# Design review: a minibinder against a CdiI immunity protein domain

The target was a CdiI immunity protein domain-containing protein from Enterobacterales.

Target sequence: MNKELELDNLIMNYFGRDCGLIDGSDEIRPKIDVYLRQSGKGMQARLLENIRVFLSQGSQLDHAFRTRYGEYFLTELWGTTPEDFLRQVQNAVIR

Starting binder sequence: SLSPEQKAAIAAIVFPQLHILNEEDRETIEESKSGDISPDKSERKRETISLERLALLYILRELNQ

Predicted starting complex, target first:
Amino acid sequence: MNKELELDNLIMNYFGRDCGLIDGSDEIRPKIDVYLRQSGKGMQARLLENIRVFLSQGSQLDHAFRTRYGEYFLTELWGTTPEDFLRQVQNAVIR
Amino acid sequence: SLSPEQKAAIAAIVFPQLHILNEEDRETIEESKSGDISPDKSERKRETISLERLALLYILRELNQ
């Protein structure tokens, strides 16, 4: 739980409490795109690995995601789920 | 105007600072959950952290236009 993750940077910096002041968007994909423009290839590779580990947890994914990020990012308020959100991030990085 | 090398050097300073701020925020949340600090003190600390994070993110935005 205390392991540093690149996913933390994405969520806490770009989807946190006051993130709207940076880009003004209410949409998930534009916020991911801001992160991608500001991050390097090494960061993006670590992000993909973090996502793979989360998605591998199967039925425990929602709990693990809420435990780590629930104070910062409530996916239901964005009309999504942890799995759908993580897959959106994967798709944005790979494209 | 900054060179690509200068922009990279600044980003290399900014991202570790963002990590430190995020660790402090996580610690503040845990202190509040354990009762080590009051909710009001926790909120004030988190507000300060959020403003510092915002300033660093504006720096990154300016580097990347």

All structures and outcomes were computed rather than measured, with each effect judged by comparing predicted interfaces.

## The first helix near the target's N-terminus

Mutating binder histidine 19 to asparagine gave a variant that outperformed the starting design in silico. Both side chains reached from the first helix to lie against target Glu4 and hydrogen-bond to it, so the local contacts did not explain the gain. Elsewhere, binder Phe15 picked up target Asn9 and Tyr14, while binder Glu43 lost its salt bridge to target Arg17. This variant became the parent sequence, the best design so far and the basis for further mutations.

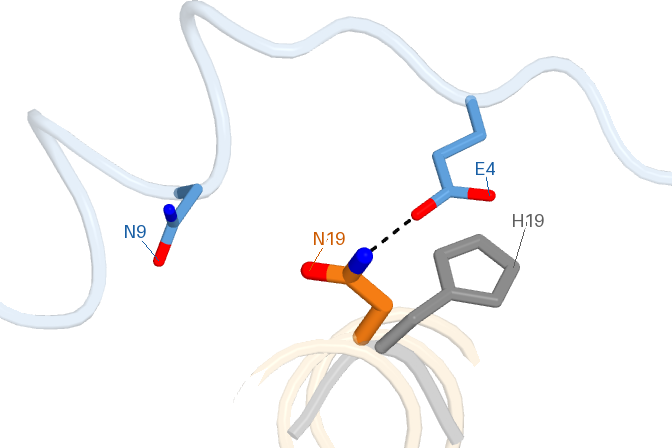
Histidine 19 to asparagine, with the old side chain in gray, the new one in orange, and target Glu4 and Asn9 in blue. The close-ups each come from a single predicted structure, whose polar contacts are dashed; the text follows the consensus of the predictions, so the two can differ.

## The second helix along target Asp18, Leu21 and Ile22

Leucine 57 to isoleucine, paired with leucine 60 to serine, underperformed the parent sequence by a wide margin. Binder Leu57 had rested on target Asp18, Leu21 and Ile22, and binder Leu60 had also covered Ile22. The variant could not be placed reliably on the target. Thinner cover over this hydrophobic patch may have been responsible, though the two mutations were not separated.

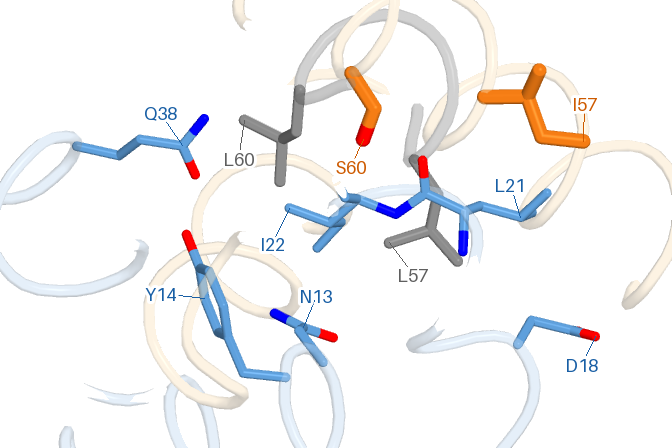
Leucine 57 to isoleucine and leucine 60 to serine, overlaid on the parent's pose near target Asp18, Leu21, Ile22 and Gln38.

On its own, arginine 61 to alanine also underperformed heavily. Binder Arg61 had lain against target Leu21, and without it no dependable binding mode was predicted. Arginine's long aliphatic stem can serve as a packing surface, which alanine was perhaps too short to replace.

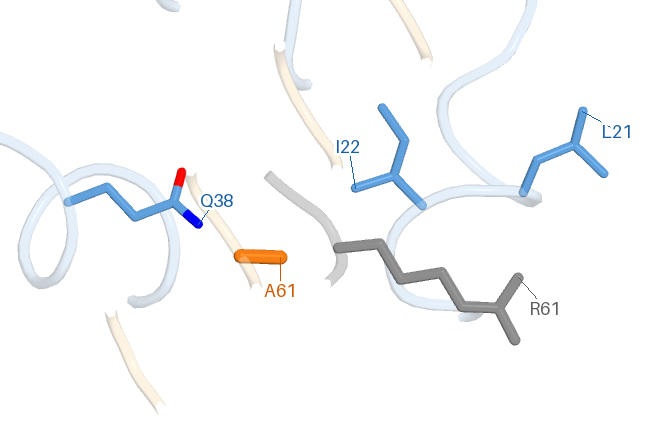
Arginine 61 to alanine beside target Leu21, Ile22 and Gln38.

A variant combining arginine 53 to tryptophan with leucine 54 to lysine fell far short of the parent sequence. Binder Arg53 had hydrogen-bonded to target Asn13 and the backbone of target Arg17, while binder Leu54 had touched target Asp18. The new complex was too uncertain to interpret, but a rigid indole would be unlikely to reproduce both of arginine's bonds.

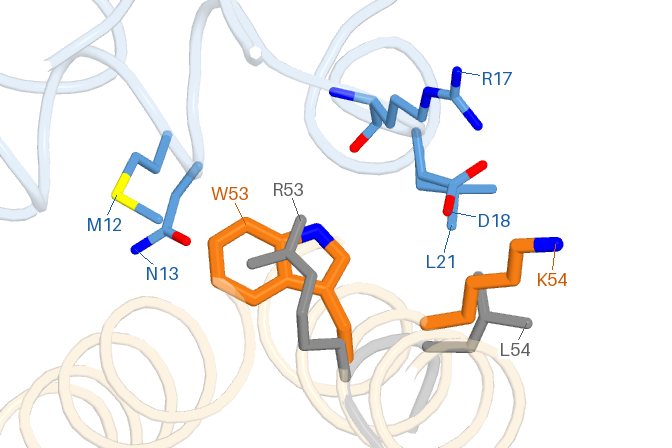
Arginine 53 to tryptophan and leucine 54 to lysine, superimposed on the parent's pose by target Asn13, Arg17, Asp18 and Leu21.

## Polar and packing contacts across both helices

Changing aspartate 25 to leucine and leucine 54 to tyrosine produced a variant that underperformed badly in silico. Binder Asp25, on the first helix, had hydrogen-bonded to target Tyr72, which a leucine side chain cannot do. The tyrosine added a bulky ring where the binder had met target Asp18. Either could have contributed to the lack of a credible docked structure.

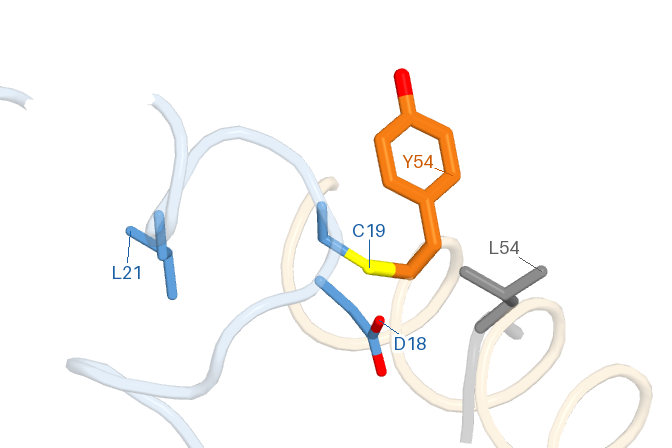
Leucine 54 to tyrosine next to target Asp18, Cys19 and Leu21.

Asparagine 22 to glutamine, isoleucine 29 to threonine and leucine 63 to methionine together greatly underperformed the parent sequence. Binder Asn22 had contacted target Met12 and hydrogen-bonded to target Asn13, binder Ile29 had leaned on target Glu71, and binder Leu63 had only grazed target Gln38. With the variant's placement unresolved, the loss could not be assigned to one mutation.

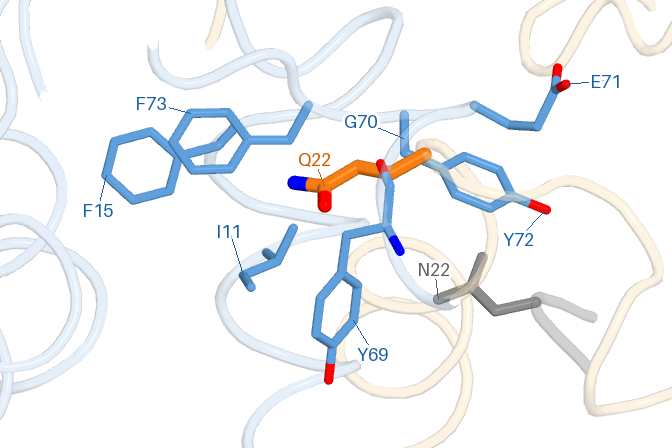
Asparagine 22 to glutamine, laid onto the parent's pose, with target residues including Glu71, Tyr72 and Phe73.

The pairing of asparagine 19 to serine with arginine 61 to leucine underperformed severely. It altered both the binder's hydrogen-bond partner for target Glu4 and a side chain resting on target Leu21, and no trustworthy complex emerged. Keeping a nonpolar surface at binder position 61 was not enough, at least alongside the shorter serine.

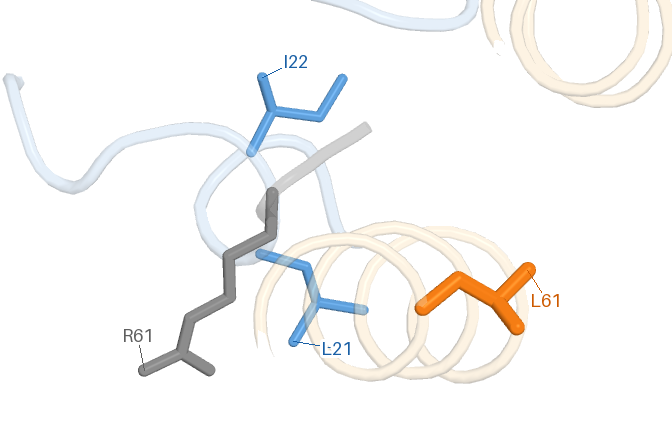
Arginine 61 to leucine, mapped onto the parent's pose beside target Leu21 and Ile22.

Reverting asparagine 19 to histidine while changing leucine 60 to tyrosine left the variant far behind the parent sequence. Histidine had already been the less favored neighbor for target Glu4. Binder Leu60 had sat against target Ile22, with a backbone hydrogen bond to target Gln38, and tyrosine may have been too large there. The predicted arrangement was too doubtful to confirm this.

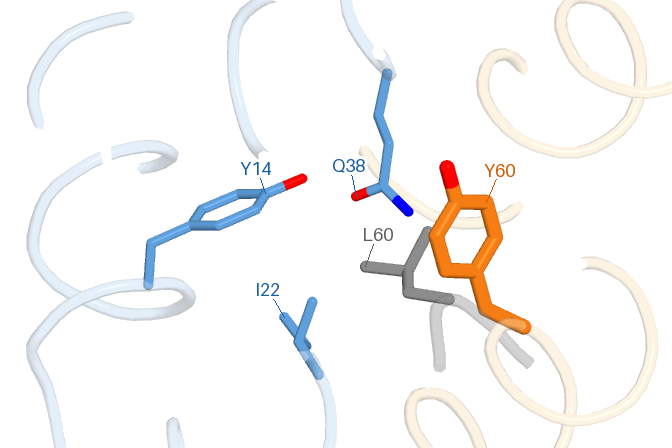
Leucine 60 to tyrosine, overlaid on the parent's pose among target Tyr14, Ile22 and Gln38.

The single mutation of isoleucine 29 to valine underperformed sharply in silico. Binder Ile29 had packed against target Glu71, and the variant had no well-defined position on the target. That contact did not explain so large an effect from removing one carbon.

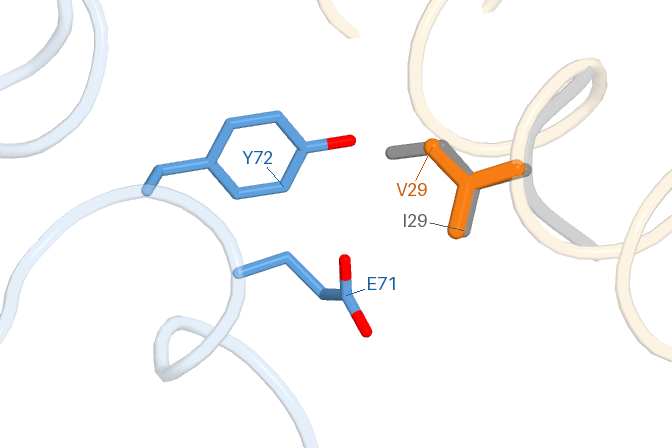
Isoleucine 29 to valine facing target Glu71 and Tyr72.

With glutamate 23 to aspartate and leucine 54 to glutamate, the design again underperformed by a large margin. Binder Glu23 had only brushed target Lys3, whereas binder Leu54 had lain on target Asp18. Repulsion between the new glutamate and Asp18 was a plausible cause, although there was no reliable structure to check. The parent sequence still carried only Asn19 as a change.

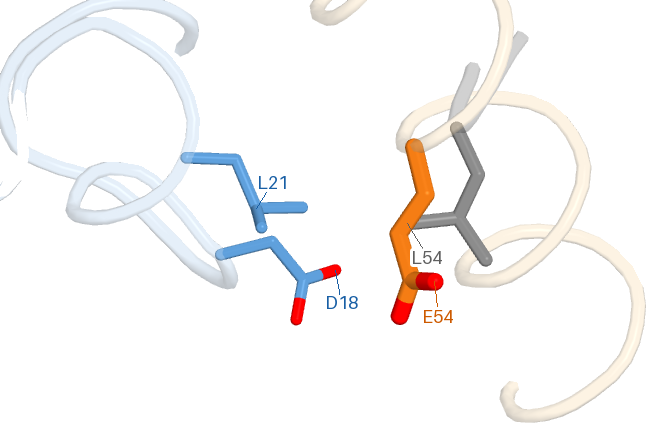
Leucine 54 to glutamate near target Asp18 and Leu21.

Alanine 11 to arginine, together with leucine 54 to arginine, outperformed the parent sequence. Binder Arg11 settled against target Gln38, which alanine had scarcely reached. Binder Arg54 kept the contact with target Asp18 and extended to target Leu21. A positive tip on a long stem would suit this acidic and hydrophobic pair, though the earlier lysine had not rescued the variant containing binder Trp53. Both arginines were carried forward, their separate contributions unknown.

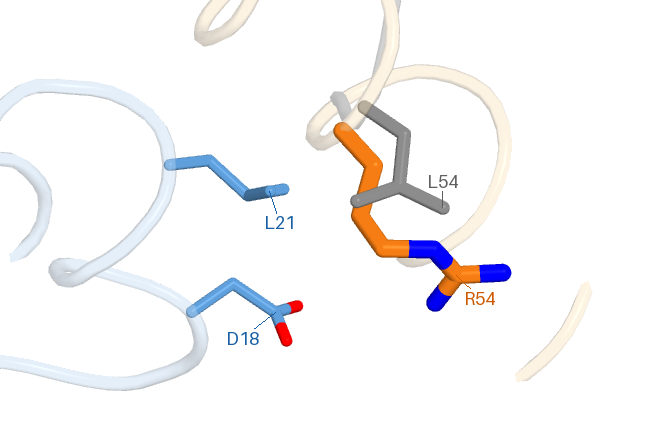
Leucine 54 to arginine with target Asp18 and Leu21.

## The interface edges at target Glu71 and Gln38

A variant with arginine 11 to proline and isoleucine 29 to valine outperformed the new parent sequence in silico, and both mutations were kept. Binder Pro11 made no lasting target contact, and binder Val29 touched target Glu71 where isoleucine had by then also reached target Tyr72. These local losses did not account for the gain. The binder may have settled differently, since its Leu18 regained target Asn13 and its Glu43 recovered the salt bridge to target Arg17. Valine had fared very poorly alone, so its effect appeared to depend on the surrounding sequence.

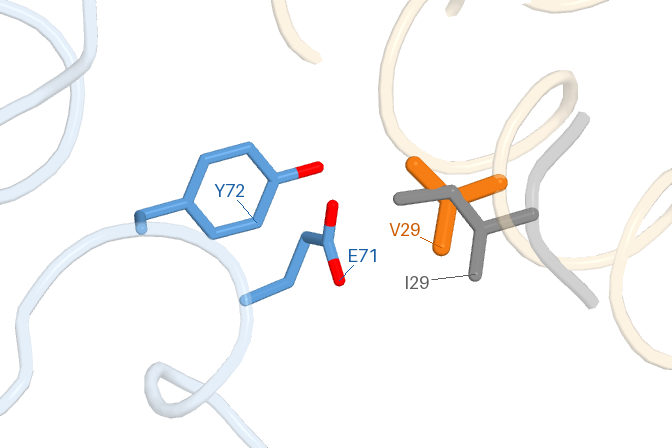
Isoleucine 29 to valine alongside target Glu71 and Tyr72.

Proline 11 to arginine, aspartate 25 to glutamate and asparagine 64 to aspartate jointly outperformed the parent sequence. Near the end of the second helix, binder Asn64 had merely skimmed target Arg37 and Gln38, whereas Asp64 formed a salt bridge to the former and a hydrogen bond to the latter. Binder Glu25 lay against target Tyr72 in place of the earlier hydrogen bond, and binder Arg11 made only glancing contact. The new charge pair offered a likely explanation, but was not tested alone. All three mutations were retained.

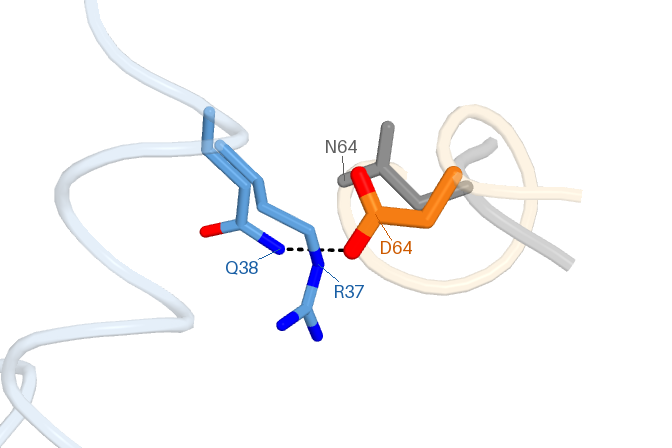
Asparagine 64 to aspartate beside target Arg37 and Gln38.

## The binding face of the second helix

Combining leucine 57 to valine with aspartate 64 to alanine gave a variant that underperformed heavily. Binder Val57 still reached target Ile22 but lost target Leu21. Binder Ala64 touched target Arg37 but could form neither the salt bridge nor the hydrogen bond to target Gln38. The disturbance seemed to spread: binder Phe15 lost target Asn9 and Gln38, and binder Arg54 lost a salt bridge to target Asp18.

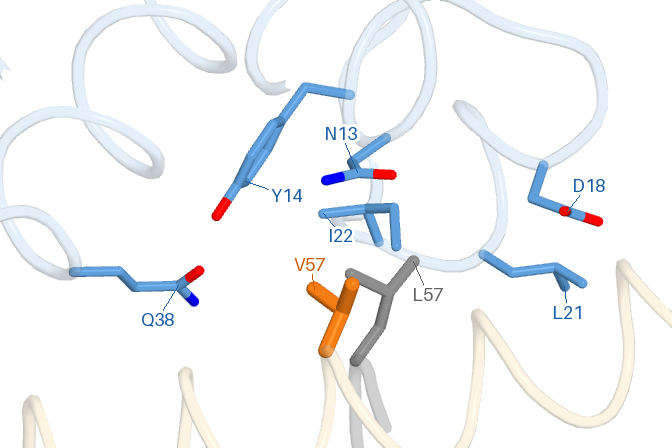
Leucine 57 to valine among target Asn13, Tyr14, Leu21 and Ile22.

Glutamate 47 to tryptophan plus arginine 53 to tyrosine fell far below the parent sequence in silico. Binder Glu47 had hardly met target Arg17, but binder Arg53 had held a hydrogen bond to target Asn13 and a salt bridge to target Asp18. No convincing complex was predicted. The result echoed the earlier aromatic replacement of Arg53 and suggested that its charge and reach mattered, although each variant carried a second mutation.

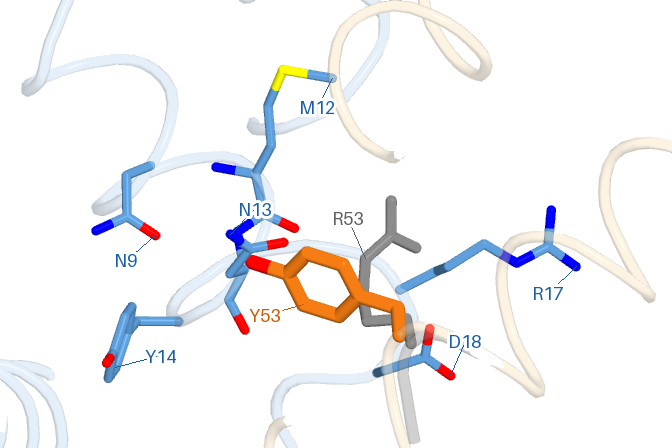
Arginine 53 to tyrosine, superimposed on the parent's pose near target Asn13, Arg17 and Asp18.

When asparagine 19 to serine accompanied leucine 57 to histidine, the variant underperformed the parent sequence. Binder Ser19 lost the hydrogen bond to target Glu4. Binder His57 kept target Leu21 and Ile22, added target Asn13 and Tyr14, and hydrogen-bonded to the Asn13 backbone. The added contacts may have been outweighed by the lost bond or by the cost of burying a polar ring.

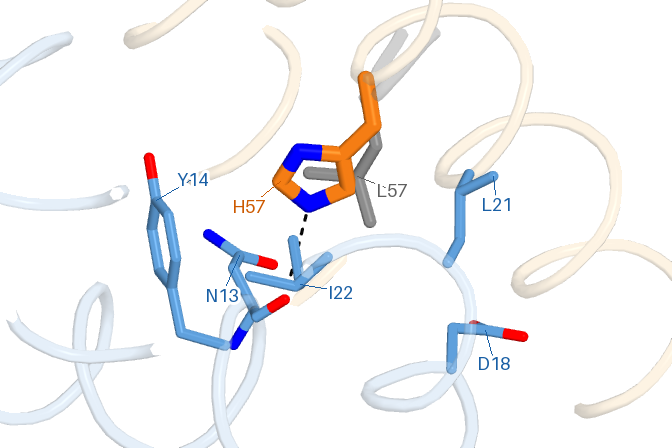
Leucine 57 to histidine with target Asn13, Tyr14, Asp18, Leu21 and Ile22.

## The first helix around target Asp8 and Met12

Glutamate 23 to glutamine and arginine 26 to methionine together outperformed the parent sequence in silico, and both were adopted. Binder Glu23 had sat near the likewise negative target Asp8. Binder Arg26 had formed a salt bridge to Asp8 and bonded to the backbone of target Arg68, but lay close to that residue's positive charge. Afterwards, binder Gln23 made only faint contacts, while binder Met26 nestled among target Asp8, Met12, Arg68 and Tyr72. Relief of both repulsions, with broader packing, probably outweighed the lost polar bonds.

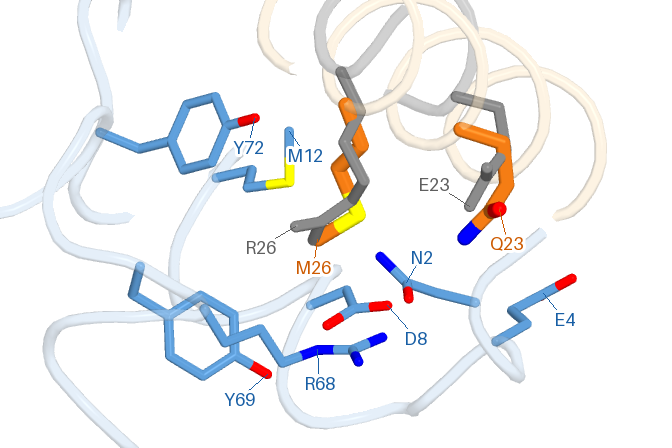
Arginine 26 to methionine and glutamate 23 to glutamine near target Glu4, Asp8, Met12, Arg68 and Tyr72.

Mutating asparagine 22 to glutamine and glutamate 43 to glutamine yielded a variant that underperformed, so neither was kept. Binder Gln22 stayed on target Met12 and added contact with target Asn9 and a hydrogen bond to target Asn13. On the second helix, binder Gln43 lost the salt bridge to target Arg17 and made no persistent contact. That loss was the more visible cost, though Gln22 had also appeared in an earlier unsuccessful variant.

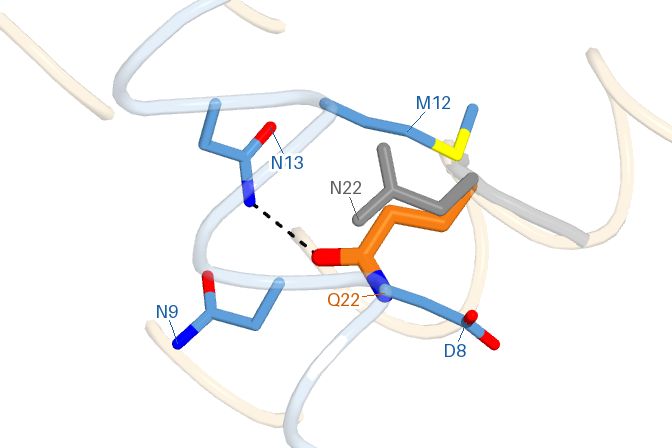
Asparagine 22 to glutamine beside target Asp8, Asn9, Met12 and Asn13.

## The whole interface

The best design was the variant that introduced binder Gln23 and Met26. It also carried Arg11, Asn19, Glu25, Val29, Arg54 and Asp64, and it far outperformed the starting design in silico, with a confidently predicted interface.

Final binder sequence: SLSPEQKAAIRAIVFPQLNILNQEEMETVEESKSGDISPDKSERKRETISLERRALLYILRELDQ

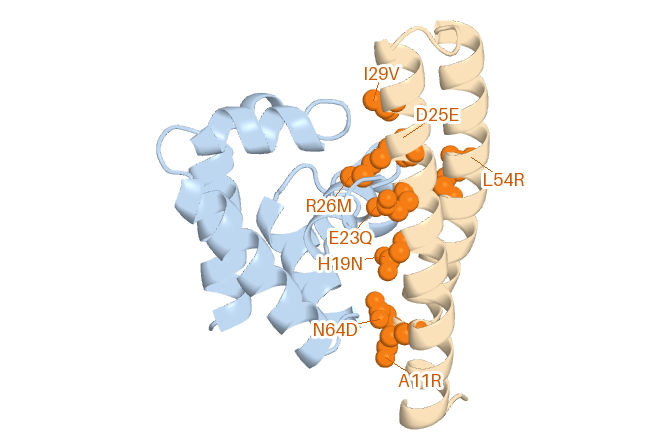
The final complex, with the target in pale blue, the binder in pale orange, and side chains that differ from the start as orange spheres.

On the binder's first helix, the predictions favored nonpolar packing and neutral amides. Phe15 lay against target Asn9, Gln38 and Met43, Leu18 against target Asn13, and Val29 against target Glu71 and Tyr72. Binder Asn19 hydrogen-bonded to target Glu4, while binder Asn22, Glu25 and the flexible, uncharged Met26 gathered around target Met12.

On the second helix, they favored complementary charges: binder Glu43 for target Arg17, binder Arg53 and Arg54 for target Asp18, and binder Asp64 for target Arg37. They also preferred leucines at binder positions 57 and 60, along target Leu21, Ile22 and Gln38, and arginine over alanine at 61.

The predictions argued against aromatic rings at binder positions 53, 54 and 60, smaller side chains at 57 and 60, and like charges facing target Asp8, Asp18 or Arg68. Most of these preferences came from combined mutations, and valine 29 showed that the same side chain could fare differently in another sequence.